# An antibody Fv against a cytidyltransferase-like protein

The target is a cytidyltransferase-like protein from the Bacteroidota/Chlorobiota group, and the sequence used may represent a single domain.

Target sequence: MTDKTVMASGCFDLLHAGHIAFFKTAAKYGKLHVFLGRDENLKLLKGKAPYFSQEERKFMVGAVRFVEQAYIASGMGMLDFADDMRALKPDYFIVNSDGFTPGKK

The site centres on a helix running from F81 to L88. Around it lie loop residues, including M78, L79, K89 and P90, and strand residues F35, Y71 and F93. The binder is an antibody Fv with a heavy chain (HC) and a light chain (LC).

Starting design: VH: EVQLQQSGAELVRPGASVKLSCTTSGFTSTLYFIHWVKQRPEQGLEWIGRLLPVLLETKYDPKFQGKATITVDTSSNTAYLHLSSLTSEDTAVYYCDGEIISDSADYWGPGTSVTVSS VL: DIVMTQSPSSLTVTTGEKVTMTCKSSQSLLYSSVKRNLLTWYQQKPGQSPKLLIYWASKRASGVPDRFTGSGSGTDFTLSISGVQAEDLAVYYCQNLLSEPLTFGAGTKLELK

Numbering is sequential along each chain. Binder residues carry HC or LC, and unprefixed residues belong to the target. All structures and binding effects described here are computed, and none has been measured. Each round modifies the running best and is judged against it.

## The helix and the L79 loop

In the starting design, the HC covers L79, F81 and M85, and HC E99 forms a salt bridge with R86. LC Y31 hydrogen-bonds to S74 and D84, while LC W56 bonds to the backbone of A87.

Round 1 introduces HC V54I with LC L38Q and is predicted to be beneficial. In CDR-H2, isoleucine only grazes L79, as valine did, and in CDR-L1, glutamine rests against A87, as leucine did. These similar contacts neither explain the gain nor single out either substitution. Both are carried forward in the new running best.

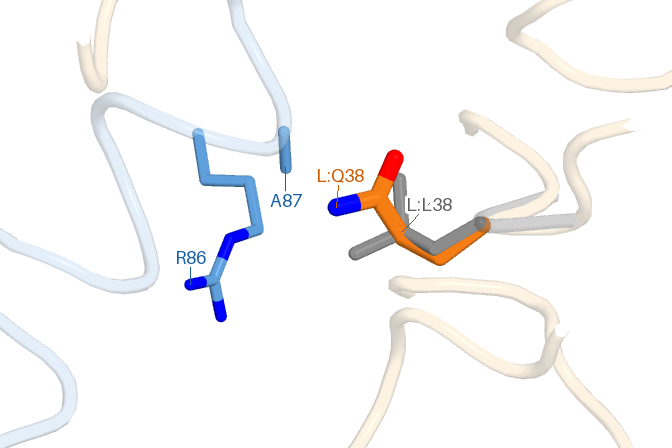
LC L38Q beside R86 and A87, with the old side chain gray, the new one orange and target residues blue. Here and below, any dashes link polar atoms that lie close in one sampled model; a bond that most other predictions lack is treated as absent in the text.

In round 2, HC L31I/LC L102T is predicted to be deleterious. HC L31, in CDR-H1, lies against L79, F81, M85, F93 and K105, whereas isoleucine retains only L79 and F81. Branching close to the backbone may restrict its reach into this largely hydrophobic patch. The CDR-L3 threonine also gives up a faint contact with R86. Neither is kept.

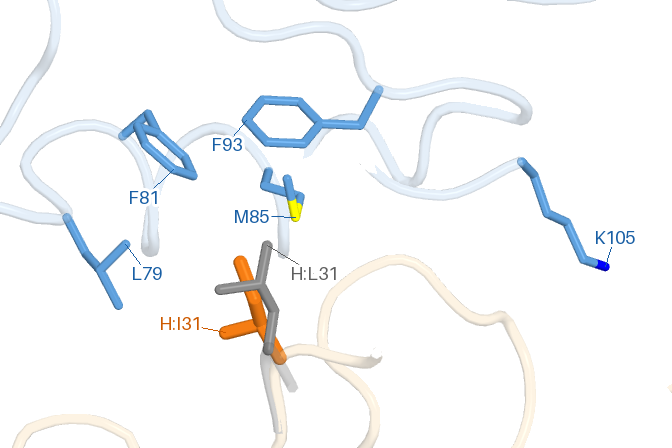
HC L31I with L79, F81, M85, F93 and K105.

Round 3 tests HC S29F/LC V34T, with a strongly deleterious predicted effect. HC position 29 remains marginal to K104 and K105. LC V34, in CDR-L1, sits among F35, Y71, A87 and L88, but threonine merely brushes A87, perhaps because its hydroxyl suits these nonpolar neighbours poorly. The binder also repositions, drawing HC L31 off L79 and F81 and bringing HC R50 near the similarly positive R86. The pair is discarded.

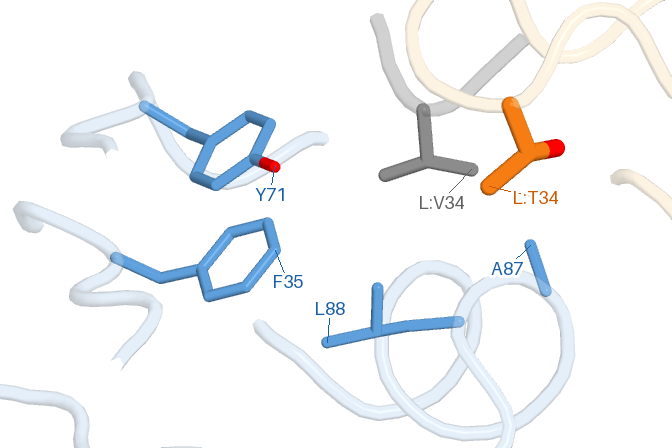
LC V34T with F35, Y71, A87 and L88.

HC L31V/S104W, in round 4, is predicted to be strongly deleterious and is dropped. Valine, short and branched near the backbone, makes no stable contact with the patch that leucine occupied. Tryptophan in CDR-H3 gains contact with K89, but HC S102 leaves M85 and P90, and HC D103 loses its backbone hydrogen bond to K89. Either disturbance could contribute.

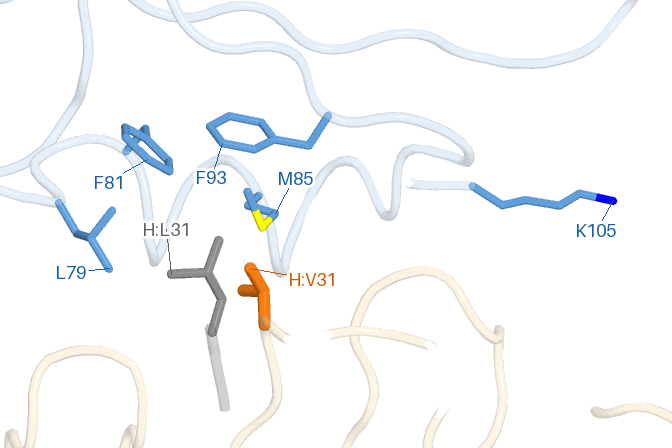
HC L31V with L79, F81, M85, F93 and K105.

For round 5, HC I101L/LC Y55F, the prediction is neutral. The CDR-H3 leucine keeps A82 and M85 but releases R86, against which HC E99 now packs. In the LC framework, phenylalanine meets K89 as tyrosine did, suggesting that the hydroxyl matters little. The running best is unchanged.

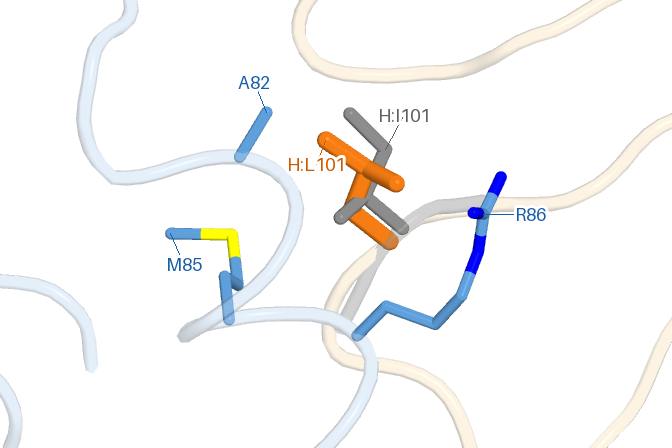
HC I101L with A82, M85 and R86.

Round 6 makes HC L31Y/L55I, which is predicted to be beneficial. Tyrosine holds L79, F81 and F93 while giving up M85 and K105. In CDR-H2, isoleucine keeps L79 and loses M78, and neighbouring HC I54 now settles against L79. An aromatic ring among phenylalanines and closer enclosure of L79 are both plausible reasons, though their shares cannot be separated. This design becomes the running best.

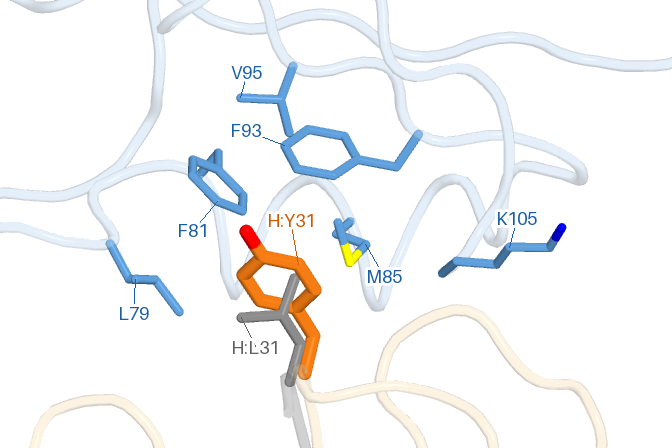
HC L31Y with L79, F81, M85, F93, V95 and K105.

## The surface around Y71, D84 and A87

Round 7, HC I55F/LC S33N, is predicted to be markedly deleterious. Phenylalanine adds M78 to the L79 contact. In CDR-L1, asparagine exchanges serine's contact with Y71 for hydrogen bonds to D84 and the I72 backbone. However, HC I54 loses L79 and LC V34 loses L88, so the larger side chains may gain contacts at their neighbours' expense. Both are rejected.

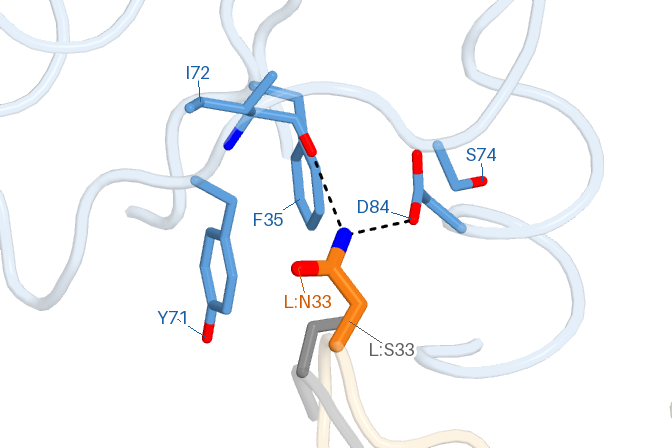
LC S33N with F35, Y71, I72, S74 and D84.

A deleterious effect is predicted for LC Y31H/L97S in round 8. Histidine retains a hydrogen bond to D84 and contact with A87, but lacks tyrosine's bonds to S74 and the D84 backbone and its contact with D83, probably because it is shorter. In CDR-L3, serine scarcely reaches R86, which leucine had rested against. HC Y31 and HC I54 also leave L79, and the running best stands.

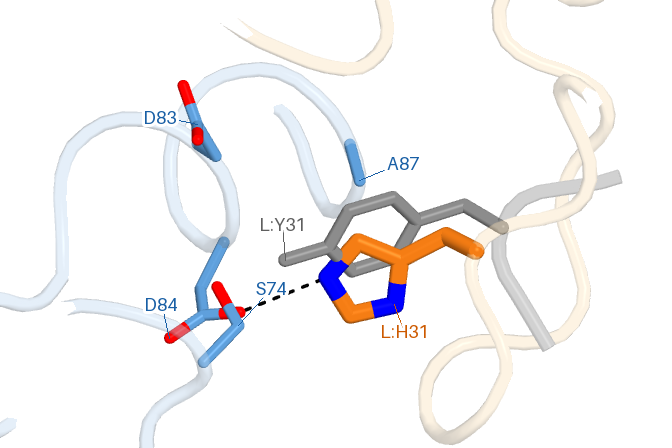
LC Y31H with S74, D83, D84 and A87.

Round 9 combines HC I55F with LC Y31H and is predicted to be strongly deleterious. Histidine shows the same reduced bonding. Phenylalanine now touches L79 and F81, while HC Y31 loses both and HC I54 loses L79. As in round 8, HC R50 approaches R86, which may add repulsion. The combination is set aside.

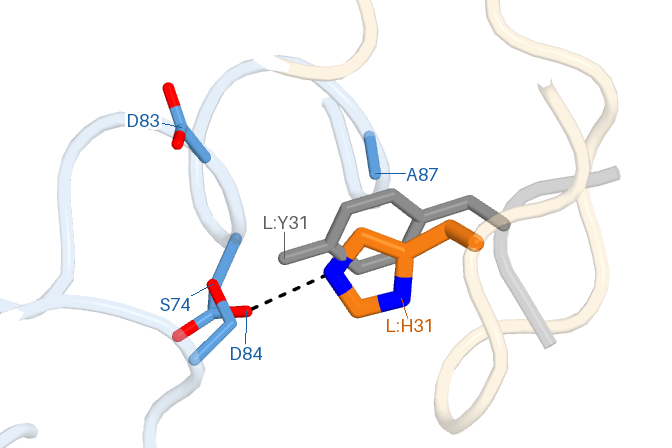
LC Y31H with S74, D83, D84 and A87.

LC S33A/Q38I follows in round 10, with a large deleterious effect predicted. Alanine only skims Y71, and isoleucine keeps glutamine's contact with A87. LC R36 gains hydrogen bonds to the A87 and L88 backbones, and the LC L97 backbone bonds to R86, but LC V34 withdraws from F35 and L88. The new bonds apparently do not compensate for that hydrophobic loss, and neither substitution is retained.

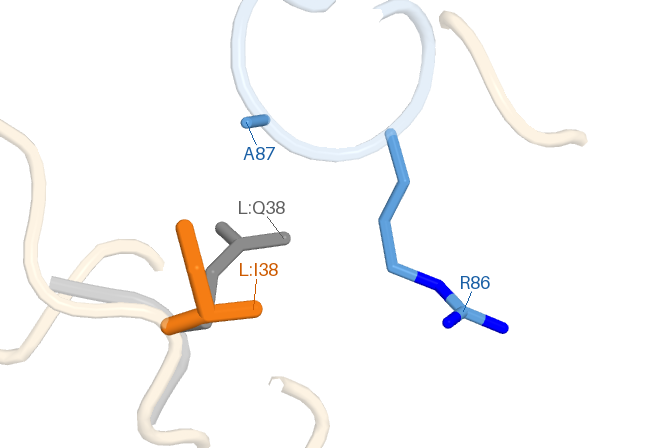
LC Q38I with R86 and A87.

In round 11, LC S33N/L97S is predicted to be strongly deleterious and is not adopted. Asparagine again trades Y71 for bonds to D84 and the I72 backbone, while serine largely vacates R86. Hydrogen bonds formed at an interface replace bonds to water, so they may repay less than the packing surrendered.

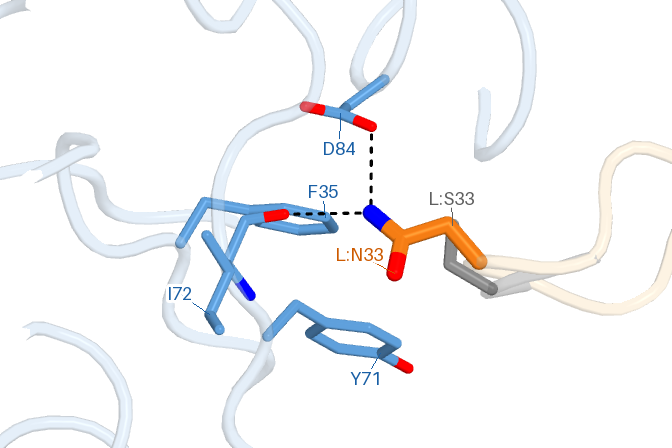
LC S33N with F35, Y71, I72 and D84.

Round 12 brings HC T28W/LC Q38M, predicted to be neutral. In CDR-H1, tryptophan lies against K105, which threonine hardly reached, and methionine adds R86 to the A87 contact. Extra contact with these long, flexible side chains seems to offer little, so the running best remains.

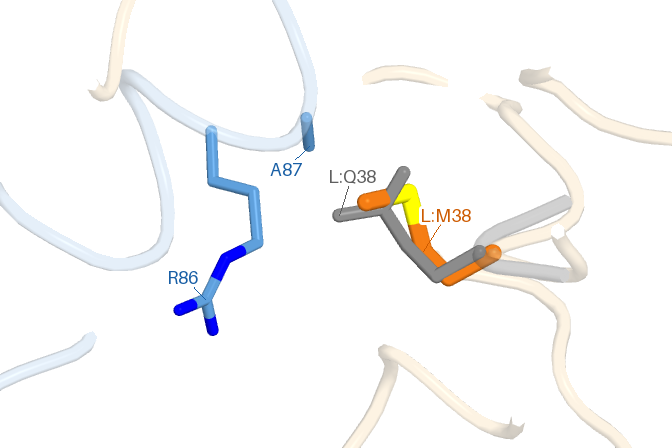
LC Q38M with R86 and A87.

## The hydrophobic patches and the K89 edge

The prediction for round 13, HC Y31F/I55N, is deleterious. Phenylalanine preserves tyrosine's contacts with L79, F81 and F93, whereas polar asparagine disengages from L79. The contacts point toward HC position 55, although a role for the missing hydroxyl cannot be excluded. Neither change is kept.

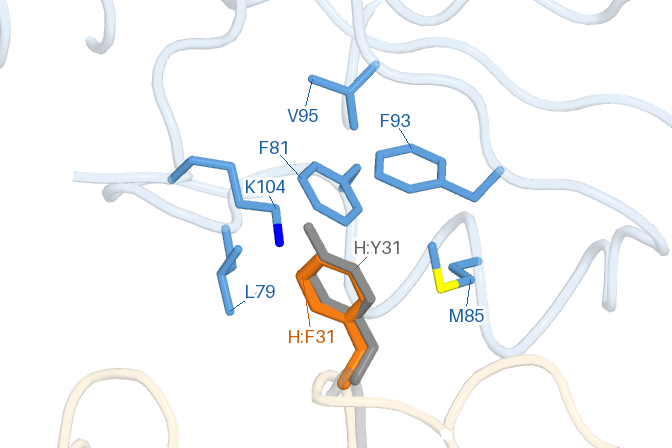
HC Y31F with L79, F81, M85, F93, V95 and K104.

Round 14 pairs HC D103N with LC V34A and is predicted to be strongly deleterious. Asparagine keeps the backbone hydrogen bond to K89 and adds contact with K105, but removes a negative charge near these lysines. Alanine retains only L88 of valine's partners, probably leaving that patch underfilled. The pair is discarded.

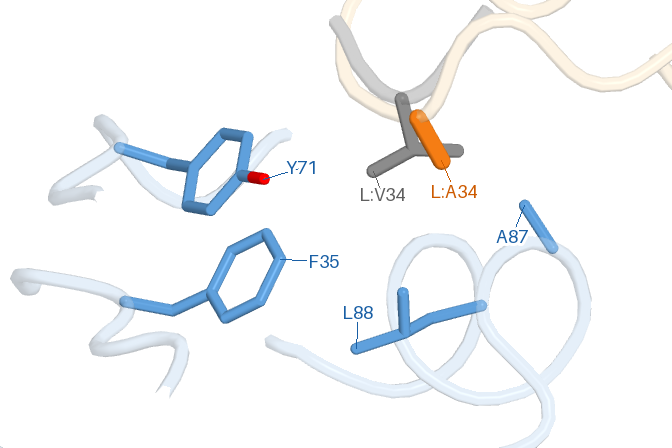
LC V34A with F35, Y71, A87 and L88.

With LC S33Y/Y55H in round 15, the predicted effect is strongly deleterious. The new tyrosine keeps Y71, reaches F35 and bonds to the I72 backbone, while histidine loses the contact with K89. The binder sits differently, with HC Y31 off L79 and F81 and HC F33 off R86. Local gains thus accompany distant losses, and the running best is retained.

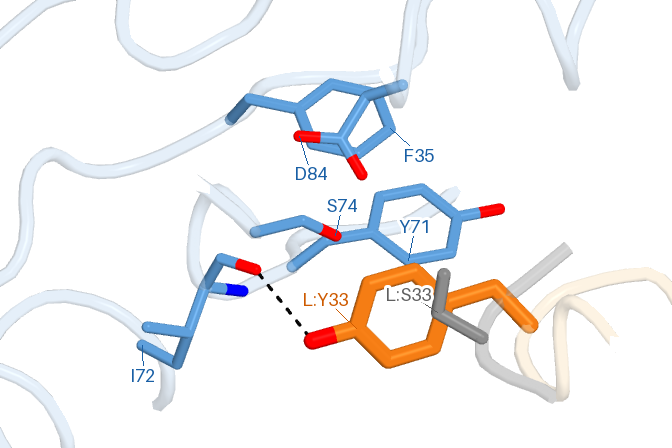
LC S33Y with F35, Y71, I72, S74 and D84.

Round 16, HC I54F/LC S33I, is predicted to be deleterious. Both larger side chains keep their predecessors' partners, L79 and Y71 respectively, but LC V34 loses F35. Added bulk at LC position 33 may unsettle the adjacent valine. Neither substitution goes forward.

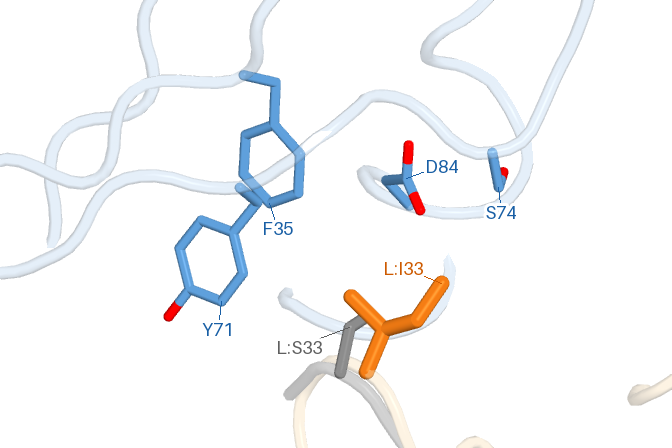
LC S33I with F35, Y71, S74 and D84.

Round 17 introduces LC V34M/Q38K and is predicted to be strongly deleterious. No reliable binding arrangement emerges, so the former contacts with F35, Y71, A87 and L88 cannot be compared with new ones. A longer side chain at LC position 34 or a positive charge near R86 could be responsible, but both ideas are speculative. The design is rejected.

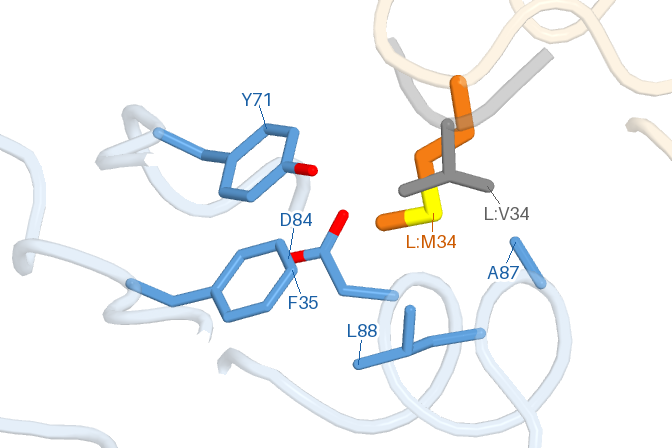
LC V34M with F35, Y71, D84, A87 and L88.

In round 18, HC S102H/LC R36L is predicted to be deleterious and is not kept. Serine fitted against M85 and P90, whereas histidine only brushes P90 and D91, and HC D103 loses its bond to K89. This suggests limited room in CDR-H3. The CDR-L1 leucine meets L88, where arginine had grazed A87, but LC V34 loses F35.

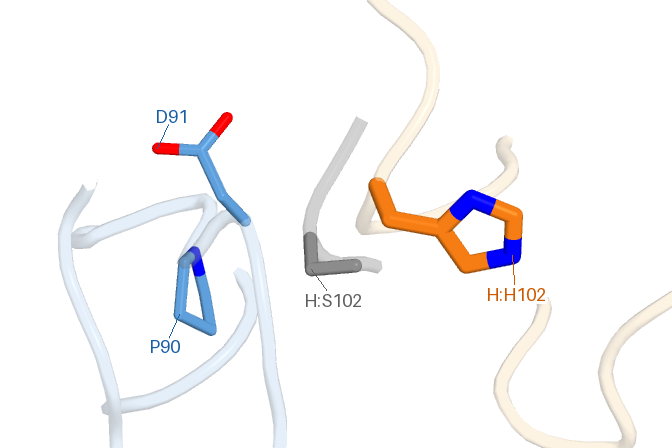
HC S102H with P90 and D91, with the old binder superimposed on the new pose.

## The interface as a whole

The best design overall comes from round 6 and carries HC L31Y/V54I/L55I with LC L38Q. It is predicted to be far better than the start, with moderate confidence in the modelled interface.

Final design: VH: EVQLQQSGAELVRPGASVKLSCTTSGFTSTYYFIHWVKQRPEQGLEWIGRLLPIILETKYDPKFQGKATITVDTSSNTAYLHLSSLTSEDTAVYYCDGEIISDSADYWGPGTSVTVSS VL: DIVMTQSPSSLTVTTGEKVTMTCKSSQSLLYSSVKRNQLTWYQQKPGQSPKLLIYWASKRASGVPDRFTGSGSGTDFTLSISGVQAEDLAVYYCQNLLSEPLTFGAGTKLELK

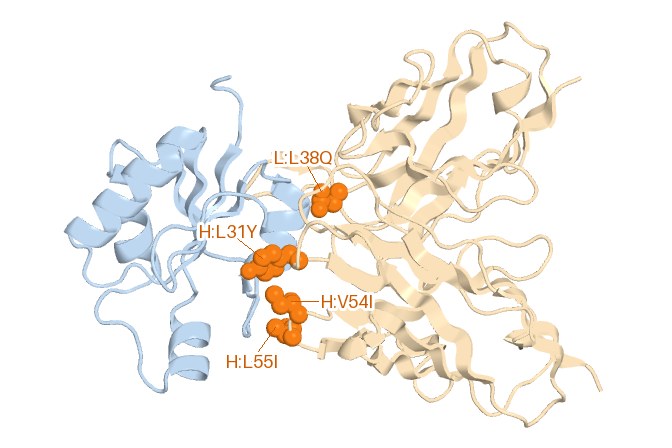
The final complex, with the target pale blue, the binder pale orange and side chains that differ from the start shown as orange spheres.

Because every round changes a pair of residues, individual preferences remain inferences. On the HC, the predictions favor tyrosine at position 31 against L79, F81 and F93, with aliphatic residues at 52, 54 and 55 enclosing L79. They retain HC F33, HC E99, HC I101 and LC L97 around R86, and a small HC S102 beside the backbone bond from HC D103 to K89.

On the LC, they favor tyrosine at 31 for S74 and D84, serine at 33 against Y71, and valine at 34 among F35, Y71, A87 and L88. LC Y55 and LC W56 supply aromatic surfaces for K89, with phenylalanine apparently tolerated at 55. Glutamine or methionine appears acceptable at LC position 38.

The predictions argue against isoleucine or valine at HC position 31, phenylalanine at HC 54 or 55, asparagine at HC 55, and added bulk at HC 102 or 104. They also disfavor the replacements tried at LC 31, 33, 34 and 97. Above all, they favor keeping both hydrophobic patches engaged over gaining hydrogen bonds or peripheral contacts at their expense.